A minibinder against a DUF3459 domain-containing protein

The starting design was a helical minibinder of 72 residues, modelled against a DUF3459 domain-containing protein from Bradyrhizobium sp. STM 3843, possibly a single domain of it. All structures and binding effects described here were inferred by computation, and none was observed experimentally.

Target sequence: MLNLYRELIALRRRTPCLTSGDYIPLRARNDLLTYLRVLGRDELVIVLNLVNEPRRWECEGPATCLLSTDRHQQRHALNGPVQLQANEGLIVARRHTSG

Starting design: SPKLAARILLQRISLPGPDSSKKSKIKALQHMLEFAKSRGNKKAVKVLEKGLKEGAKDYEKVIDEFYEAISQ

A model of the two together, with the target as the first chain:
């Protein structure tokens, strides 16, 4: 738990959209609380399973999981359905297409 | 529980902080209120409605009370 605490604090400190970004709510689906933190072109998706049961999240497009609170899941690259465990939280960086 | 504590910590570091604009704090509380309503969690709804009525004056306290209400 101490390592997760340190990782979360470090992530917030090095991530401008988490420290100074806008809060953009996303439509609730499957009892998940989801929102964006956005600053300029930087954005992160926050996905929280606030219940004590697994819940499915649909990750739209390719993304990188920067951090999961369930360290046994070893989440890295995400695309499509993700089964969040009970009380699992994710911080996800979605990739942009060049355009 | 350790899983719950970890999730609460992630949520805390990913929400607008205490020095954030009132607008950002209100957006976050309104979003949590919509969630609480969809879950039928009357205690969480009550906490968030009170916090919003007070203009997010005690934002950190409202967040703590929300966590208590949804963790029951």
């Amino acid at each position: 738990m101490l390592n997760l605490y340190r990782e979360l604090i470090a992530l917030r400190r090095r991530t401008p959209c988490l420290t100074s970004g806008d809060y953009i709510p996303l439509r609730a689906r499957n009892d998940l609380l989801t929102y964006l933190r956005v600053l300029g072109r930087d954005e992160l998706v926050i996905v929280l399973n606030l219940v004590n049961e697994p819940r499915r999240w649909e990750c739209e497009g390719p993304a990188t999981c920067l951090l999961s609170t369930d360290r046994h899941q070893q989440r890295h690259a995400l695309n499509g359905p993700v089964q969040l465990q009970a009380n699992e939280g994710l911080i996800v960086a979605r990739r942009h297409t060049s355009g | 529980s350790p899983k719950l504590a970890a999730r609460i910590l992630l949520q805390r570091i990913s929400l607008p902080g205490p020095d954030s604009s009132k607008k950002s704090k209100i957006k976050a509380l309104q979003h949590m209120l919509e969630f609480a309503k969809s879950r039928g969690n009357k205690k969480a709804v009550k906490v968030l409605e009170k916090g919003l009525k007070e203009g997010a004056k005690d934002y950190e306290k409202v967040i703590d009370e929300f966590y208590e209400a949804i963790s029951q």

The binder's first helix lay across a largely hydrophobic surface that included target Leu8, Leu48 and Ile91. Where that helix ran into a loop, the backbone of binder residues 13–15 hydrogen-bonded to target Arg12 and Arg37. The second helix ran from target Tyr23 to target Asp31, and the fourth touched target Leu50. Each mutant was built on, and compared with, the best design so far.

(1) With Phe35Tyr, the binder was predicted to grip the target better. In the second helix, the phenylalanine had rested against target Asp31, Leu32, Leu33 and Leu50. Tyrosine kept this packing and added a hydrogen bond to the backbone of Asp31, so its hydroxyl probably supplied the gain. This mutant became the best design so far.

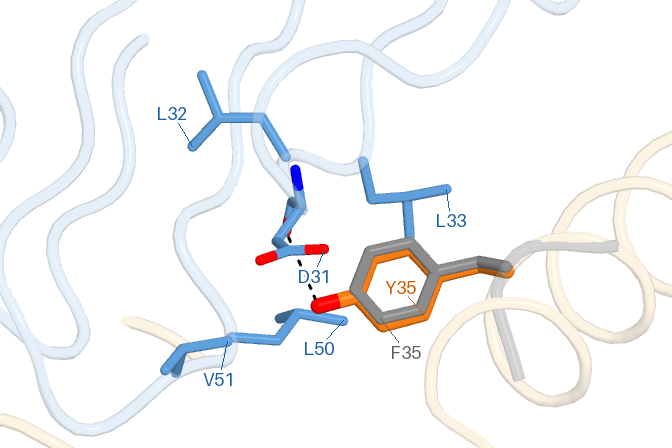
Phe35Tyr beside target Asp31, Leu32, Leu33 and Leu50, with the old side chain gray, the new one orange and target residues blue. Only one of the repeated predictions is pictured each time, with dashes for its possible hydrogen bonds; the text goes by what most predictions agree on, which may be fewer bonds.

(2) For Leu4Pro, Ala28Gly and Arg39Ala together, predicted binding deteriorated. Pro4, in the first helix, packed against target Asn87. In the second helix, Gly28 gave up most of alanine's contact with target Tyr23, and Ala39 lost the salt bridge to target Asp31. Glycine and proline can also destabilize helices, but no single cause was isolated. The substitutions were dropped.

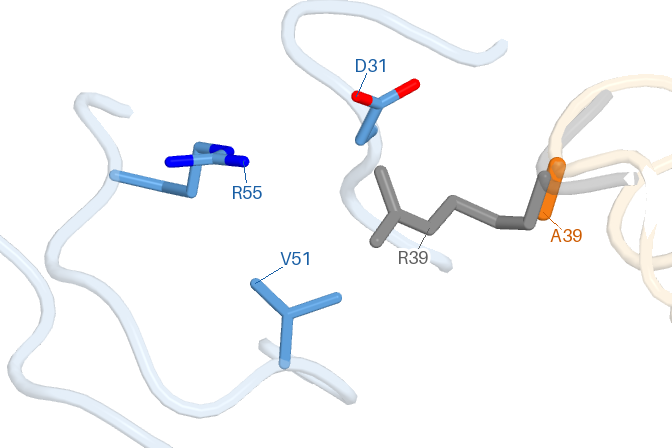
Arg39Ala with target Asp31, Val51 and Arg55.

(3) In the Leu4Asp, Ala28Pro and Arg39Ala variant, the binder's modelled hold on the target was essentially unchanged. Asp4 hydrogen-bonded to target Asn87, which leucine had only grazed, and Pro28 stayed against target Tyr23. The salt bridge to target Asp31 was again lost, suggesting that it was dispensable or could be compensated for. The mutant was not retained.

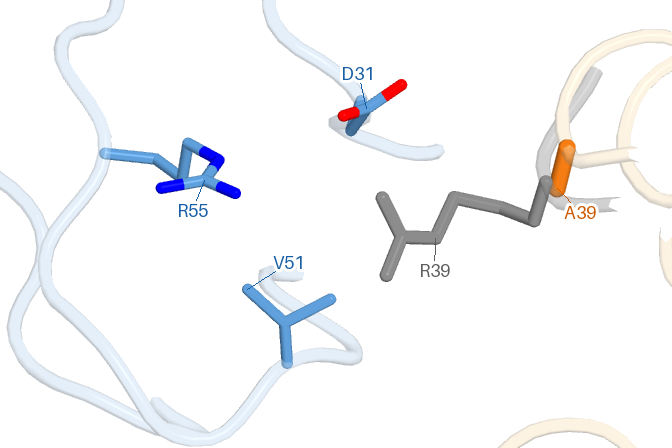
Arg39Ala shown against target Asp31, Val51 and Arg55.

(4) The predicted outcome of Lys27Arg for engagement of the target was no appreciable change. Lysine had leaned on target Tyr23 from the second helix, whereas arginine kept the positive charge but hardly reached the ring. That contact apparently mattered little, and lysine was kept.

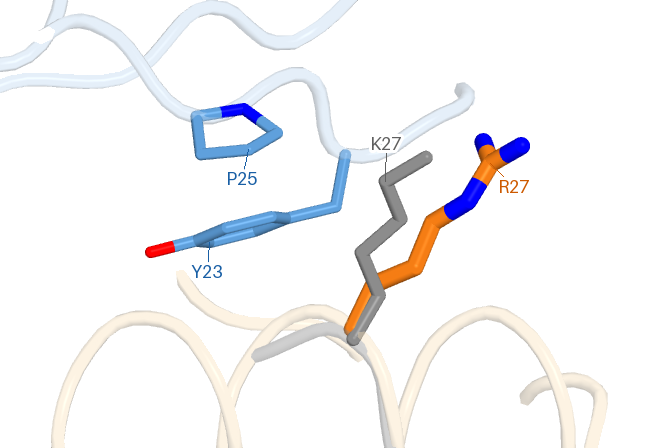
Lys27Arg near target Tyr23 and Pro25.

(5) The computed change in binding for Leu15Ile was negligible. Both loop residues packed on target Tyr35 and made backbone hydrogen bonds to target Arg12 and Arg37. Such bonds need no particular side-chain branching, which probably explained the tolerance. Leucine stayed.

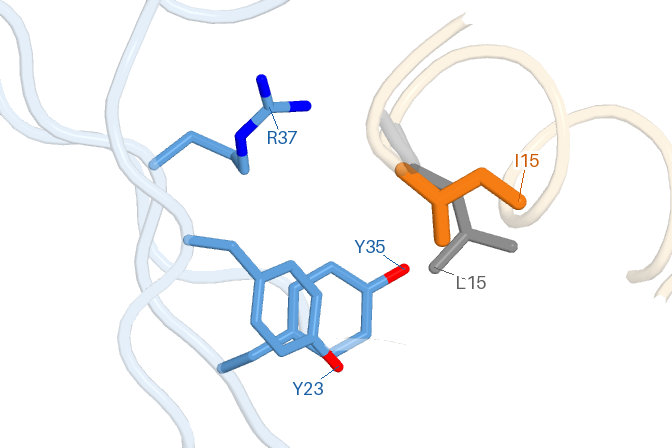
Leu15Ile with target Tyr23, Tyr35 and Arg37.

(6) With Pro2Gly, Lys3Tyr and Tyr35Leu, the binder was expected to grip the target about as well as before. In the first helix, Gly2 drew back from target Met1, and Tyr3 lost lysine's salt bridge to target Asp70. Leu35 retained only the contact with target Leu50. Binder Arg7, however, gained hydrogen bonds to the backbone of target Asn49 and Leu50, which may have offset these losses. None of the substitutions was kept.

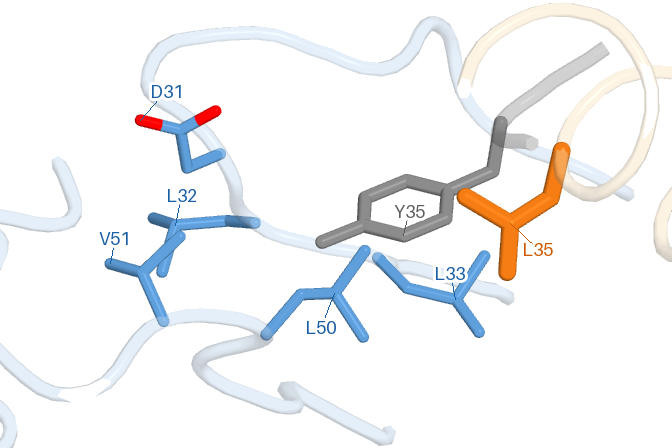
Tyr35Leu beside target Asp31, Leu32, Leu33 and Leu50.

(7) For Ile13Thr, predicted binding held steady. Near the end of the first helix, the smaller threonine no longer packed on target Arg12 but kept both the backbone hydrogen bond to it and the contact with target Leu8. The full bulk of isoleucine thus seemed unnecessary, although it was retained.

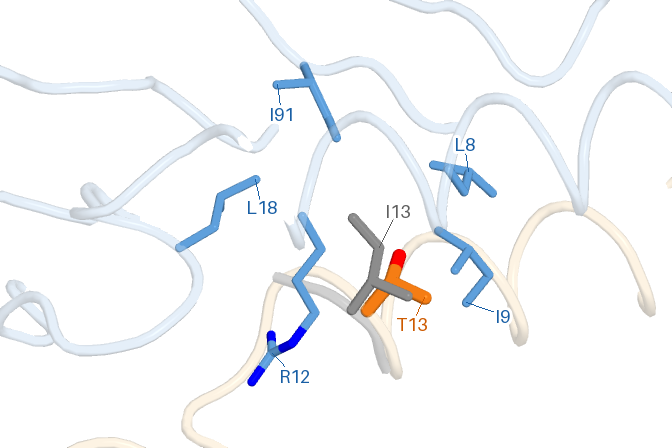
Ile13Thr among target Leu8, Ile9 and Arg12.

(8) In the Pro2Ile, Leu4Met and Leu10Ile variant, the computed hold on the target was weaker. Ile2 scarcely met target Met1, while Met4 gained packing on target Asn87. Ile10 still touched target Leu8, Thr69, Gly89 and Ile91 but lost Leu90. Branching close to the backbone may have fitted this first-helix site less well, though its effect was not isolated. The mutant was discarded.

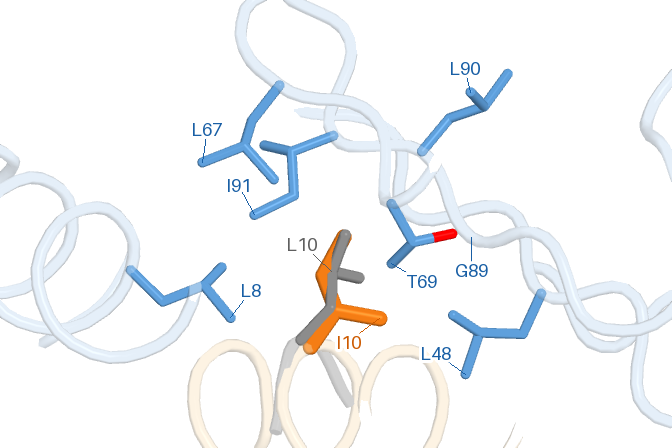
Leu10Ile with target Leu8, Thr69, Gly89, Leu90 and Ile91.

(9) The predicted outcome of Arg39Trp for target engagement was a loss. Tryptophan exchanged the salt bridge to target Asp31 for packing on target Leu50 and Val51, while binder Phe66 and Ile70 lost contact with Leu50. Since alanine had been tolerated here in mutant 3, the large ring may have done harm by displacing its neighbours, beyond simply removing a charge. Arginine was kept.

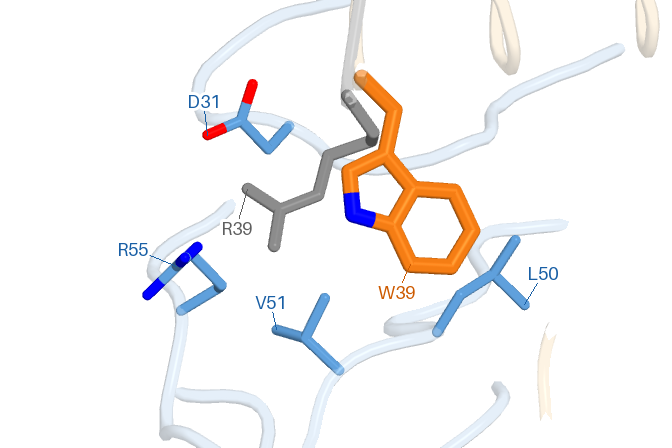
Arg39Trp near target Asp31, Leu50, Val51 and Arg55.

(10) The computed change in binding for Ala6Leu, Ser24Asn and His31Asn was an increase. The binder shifted on the target: Ala6 had touched target Thr69, whereas Leu6 reached target Leu48, Leu50 and Asn87. In the second helix, Asn24 packed on target Asp22 and Tyr23 and hydrogen-bonded to the Tyr23 backbone, where serine had made no lasting contact. Asn31 touched less of the target than histidine had but preserved the hydrogen bonds to target Tyr23 and the Thr34 backbone. The added hydrophobic packing and polar anchor plausibly helped, but their contributions could not be separated. All three substitutions were carried forward in the new best design so far.

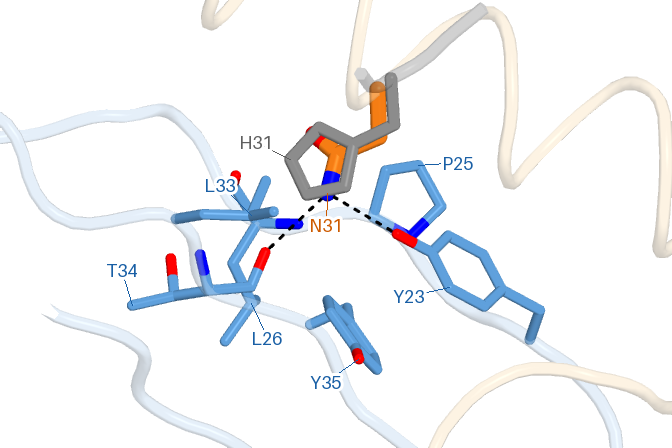
His31Asn with target Tyr23, Pro25, Leu26 and Thr34.

(11) With Lys3Gln, Ile8Met and Pro16Gly, the binder was predicted to grip the target less well. Gln3 stayed on target Asn87, and Met8 extended its contacts from target Tyr5 to Met1 and Leu8. In the loop, Gly16 largely lost proline's packing on target Tyr23 and Arg37, and the backbone hydrogen bonds from binder Ile13 and Leu15 to target Arg12 disappeared. A more flexible loop was one possible cause. The mutant was set aside.

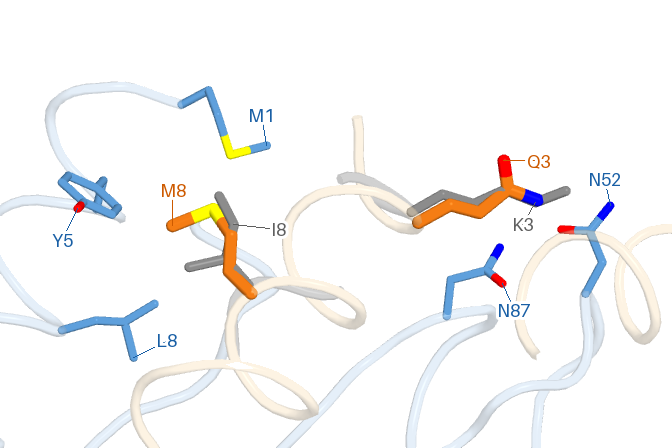
Ile8Met and Lys3Gln with target Met1, Tyr5, Leu8 and Asn87.

(12) For Ile13Phe, Lys27Asn and Ala28Trp, predicted binding deteriorated sharply. Phe13 reached target Tyr5, Trp28 spread from target Tyr23 onto Leu33 and Tyr35, and Asn27 only brushed target Tyr23 and Pro25. Meanwhile, binder residues 13 and 15 lost their backbone hydrogen bonds to target Arg12, and binder Ser14 lost its bond to target Arg37. Either large ring may have pushed this segment out of position despite the added packing. Nothing was carried forward.

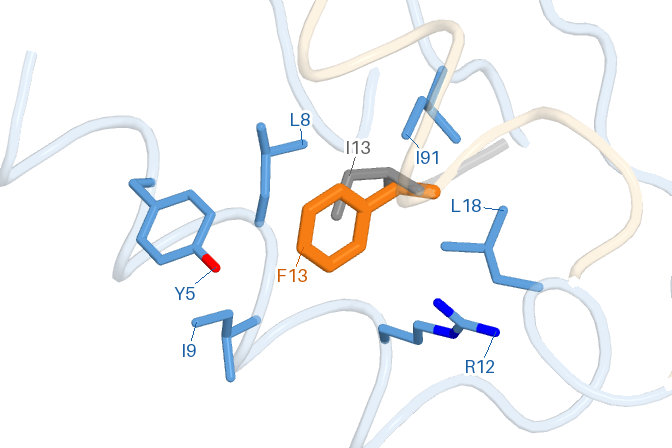
Ile13Phe among target Tyr5, Leu8, Ile9 and Arg12.

(13) In the Pro2Ala, Ile13Thr and Ile70Val variant, the modelled hold on the target was much the same. Binder positions 2 and 70 lay at the fringe of the interface both before and after substitution. Thr13 gave up packing on target Ile9 and Arg12, kept its backbone bond to Arg12 and gained a hydrogen bond to the backbone of target Leu8, apparently an even exchange. The mutant was not adopted.

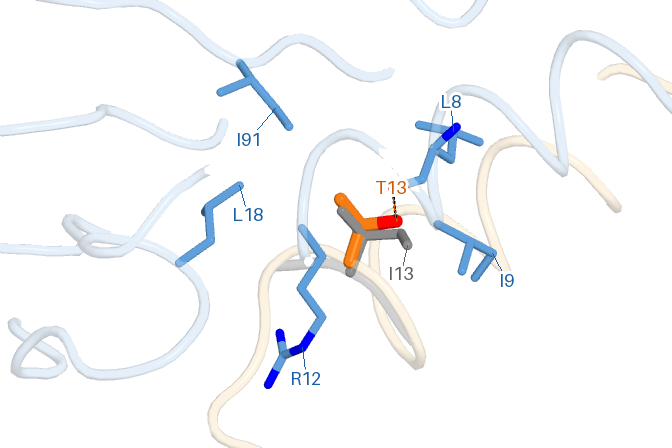
Ile13Thr with target Leu8, Ile9 and Arg12.

(14) The predicted outcome of Leu9Ile, Leu15Pro and Gln72Arg for target engagement was a loss. Ile9 stayed on target Leu48 and gained Leu8, but lost Thr69, Gly89 and Ile91. Pro15 lost the packing on target Tyr35 and the backbone hydrogen bond to target Arg12, perhaps because its ring constrained the loop. The terminal residue 72 remained clear of the target. Either interface substitution could have been responsible, and all were dropped.

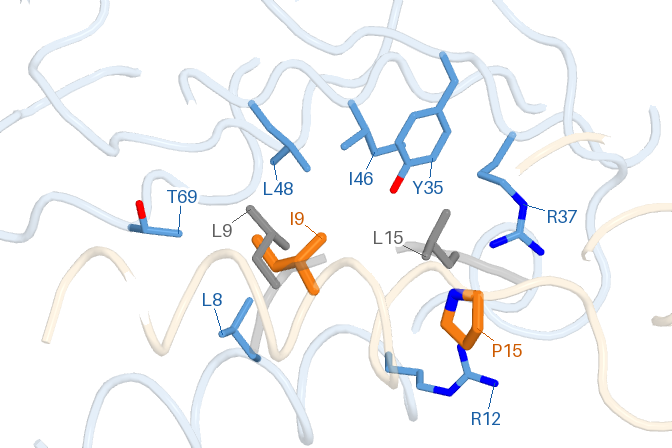
Leu9Ile and Leu15Pro with target Leu8, Arg12, Tyr35, Arg37 and Leu48.

(15) The computed change in binding for Phe66Asn was negligible. Phenylalanine had packed on target Leu33 and Leu50 from the fourth helix, whereas asparagine made no persistent contact. Binder Tyr35 also covered both leucines, which may have made the phenylalanine redundant. Phe66 was nevertheless retained.

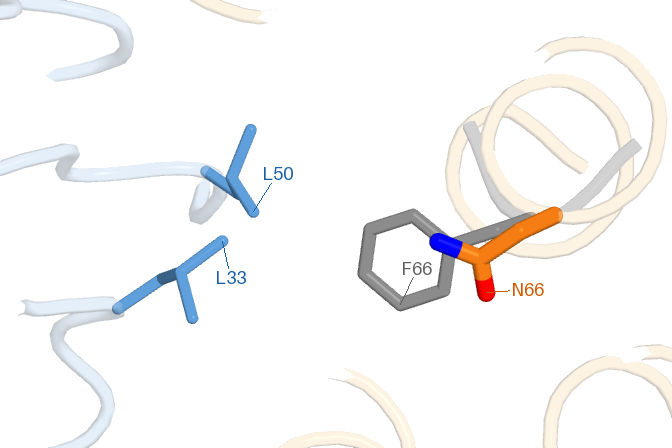
Phe66Asn beside target Leu33 and Leu50.

(16) With Tyr35Phe, the binder was predicted to grip the target worse. This reversion preserved the ring's packing but removed the hydrogen bond to the backbone of target Asp31, and a salt bridge from binder Arg39 to Asp31 did not make up for it. Together with mutant 1, this indicated that the hydroxyl helped in both poses. Tyrosine stayed.

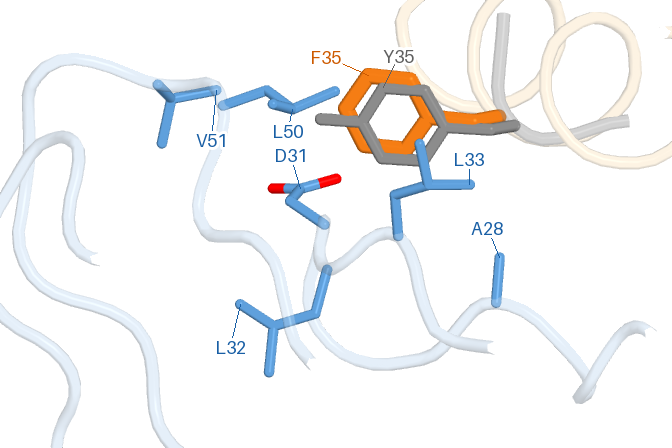
Tyr35Phe with target Asp31, Leu32, Leu33 and Leu50.

(17) For Ile13Thr alone, predicted binding held steady. As in mutant 13, threonine traded packing on target Ile9 and Arg12 for a hydrogen bond to the backbone of target Leu8, while keeping its backbone bond to Arg12. The site evidently tolerated a small polar side chain without benefiting from it, and isoleucine remained.

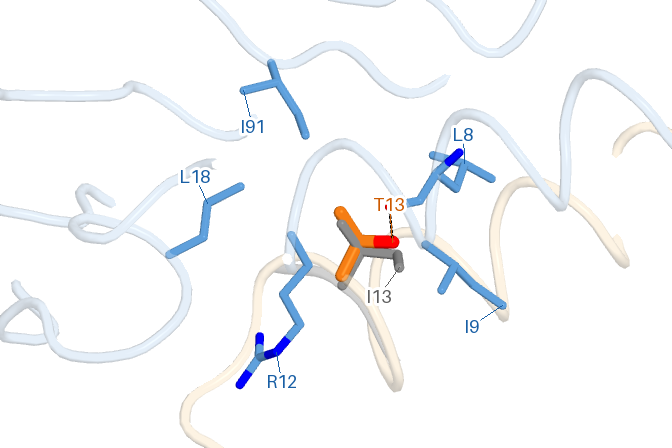
Ile13Thr shown against target Leu8, Ile9 and Arg12.

The best design overall was mutant 10, which carried Ala6Leu, Ser24Asn, His31Asn and Phe35Tyr. Its interface was modelled with confidence, and its predicted binding was far better than that of the starting design.

Final design: SPKLALRILLQRISLPGPDSSKKNKIKALQNMLEYAKSRGNKKAVKVLEKGLKEGAKDYEKVIDEFYEAISQ

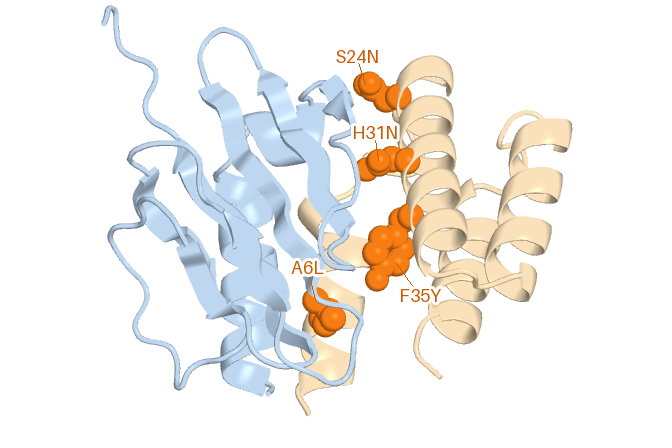
The whole final complex, with the target pale blue, the binder pale orange and side chains differing from the start as orange spheres.

The predictions favored tyrosine at binder position 35, with its ring on target Leu32, Leu33 and Leu50 and a hydrogen bond to the Asp31 backbone. This was the only gain traced to a single substitution. They also favored, as a set, leucine at position 6 against target Leu48 and Leu50 and asparagines at positions 24 and 31 hydrogen-bonding around target Tyr23. Leucines at positions 9 and 10 completed the hydrophobic face, and mutants with isoleucine at either fared worse, although both carried other substitutions.

The backbone of binder residues 13–15 appeared to need a close approach to target Arg12 and Arg37. Isoleucine or threonine at 13 and leucine or isoleucine at 15 allowed this, with proline retained at 16. The predictions disfavored tryptophan at 39, as well as combinations containing large aromatics at 13 and 28, proline at 15, or glycine at 16 or 28. Positions 27 and 66 were more permissive. Overall, the models favored moderately sized side chains that preserved hydrogen bonding over bulkier ones that merely touched more of the target.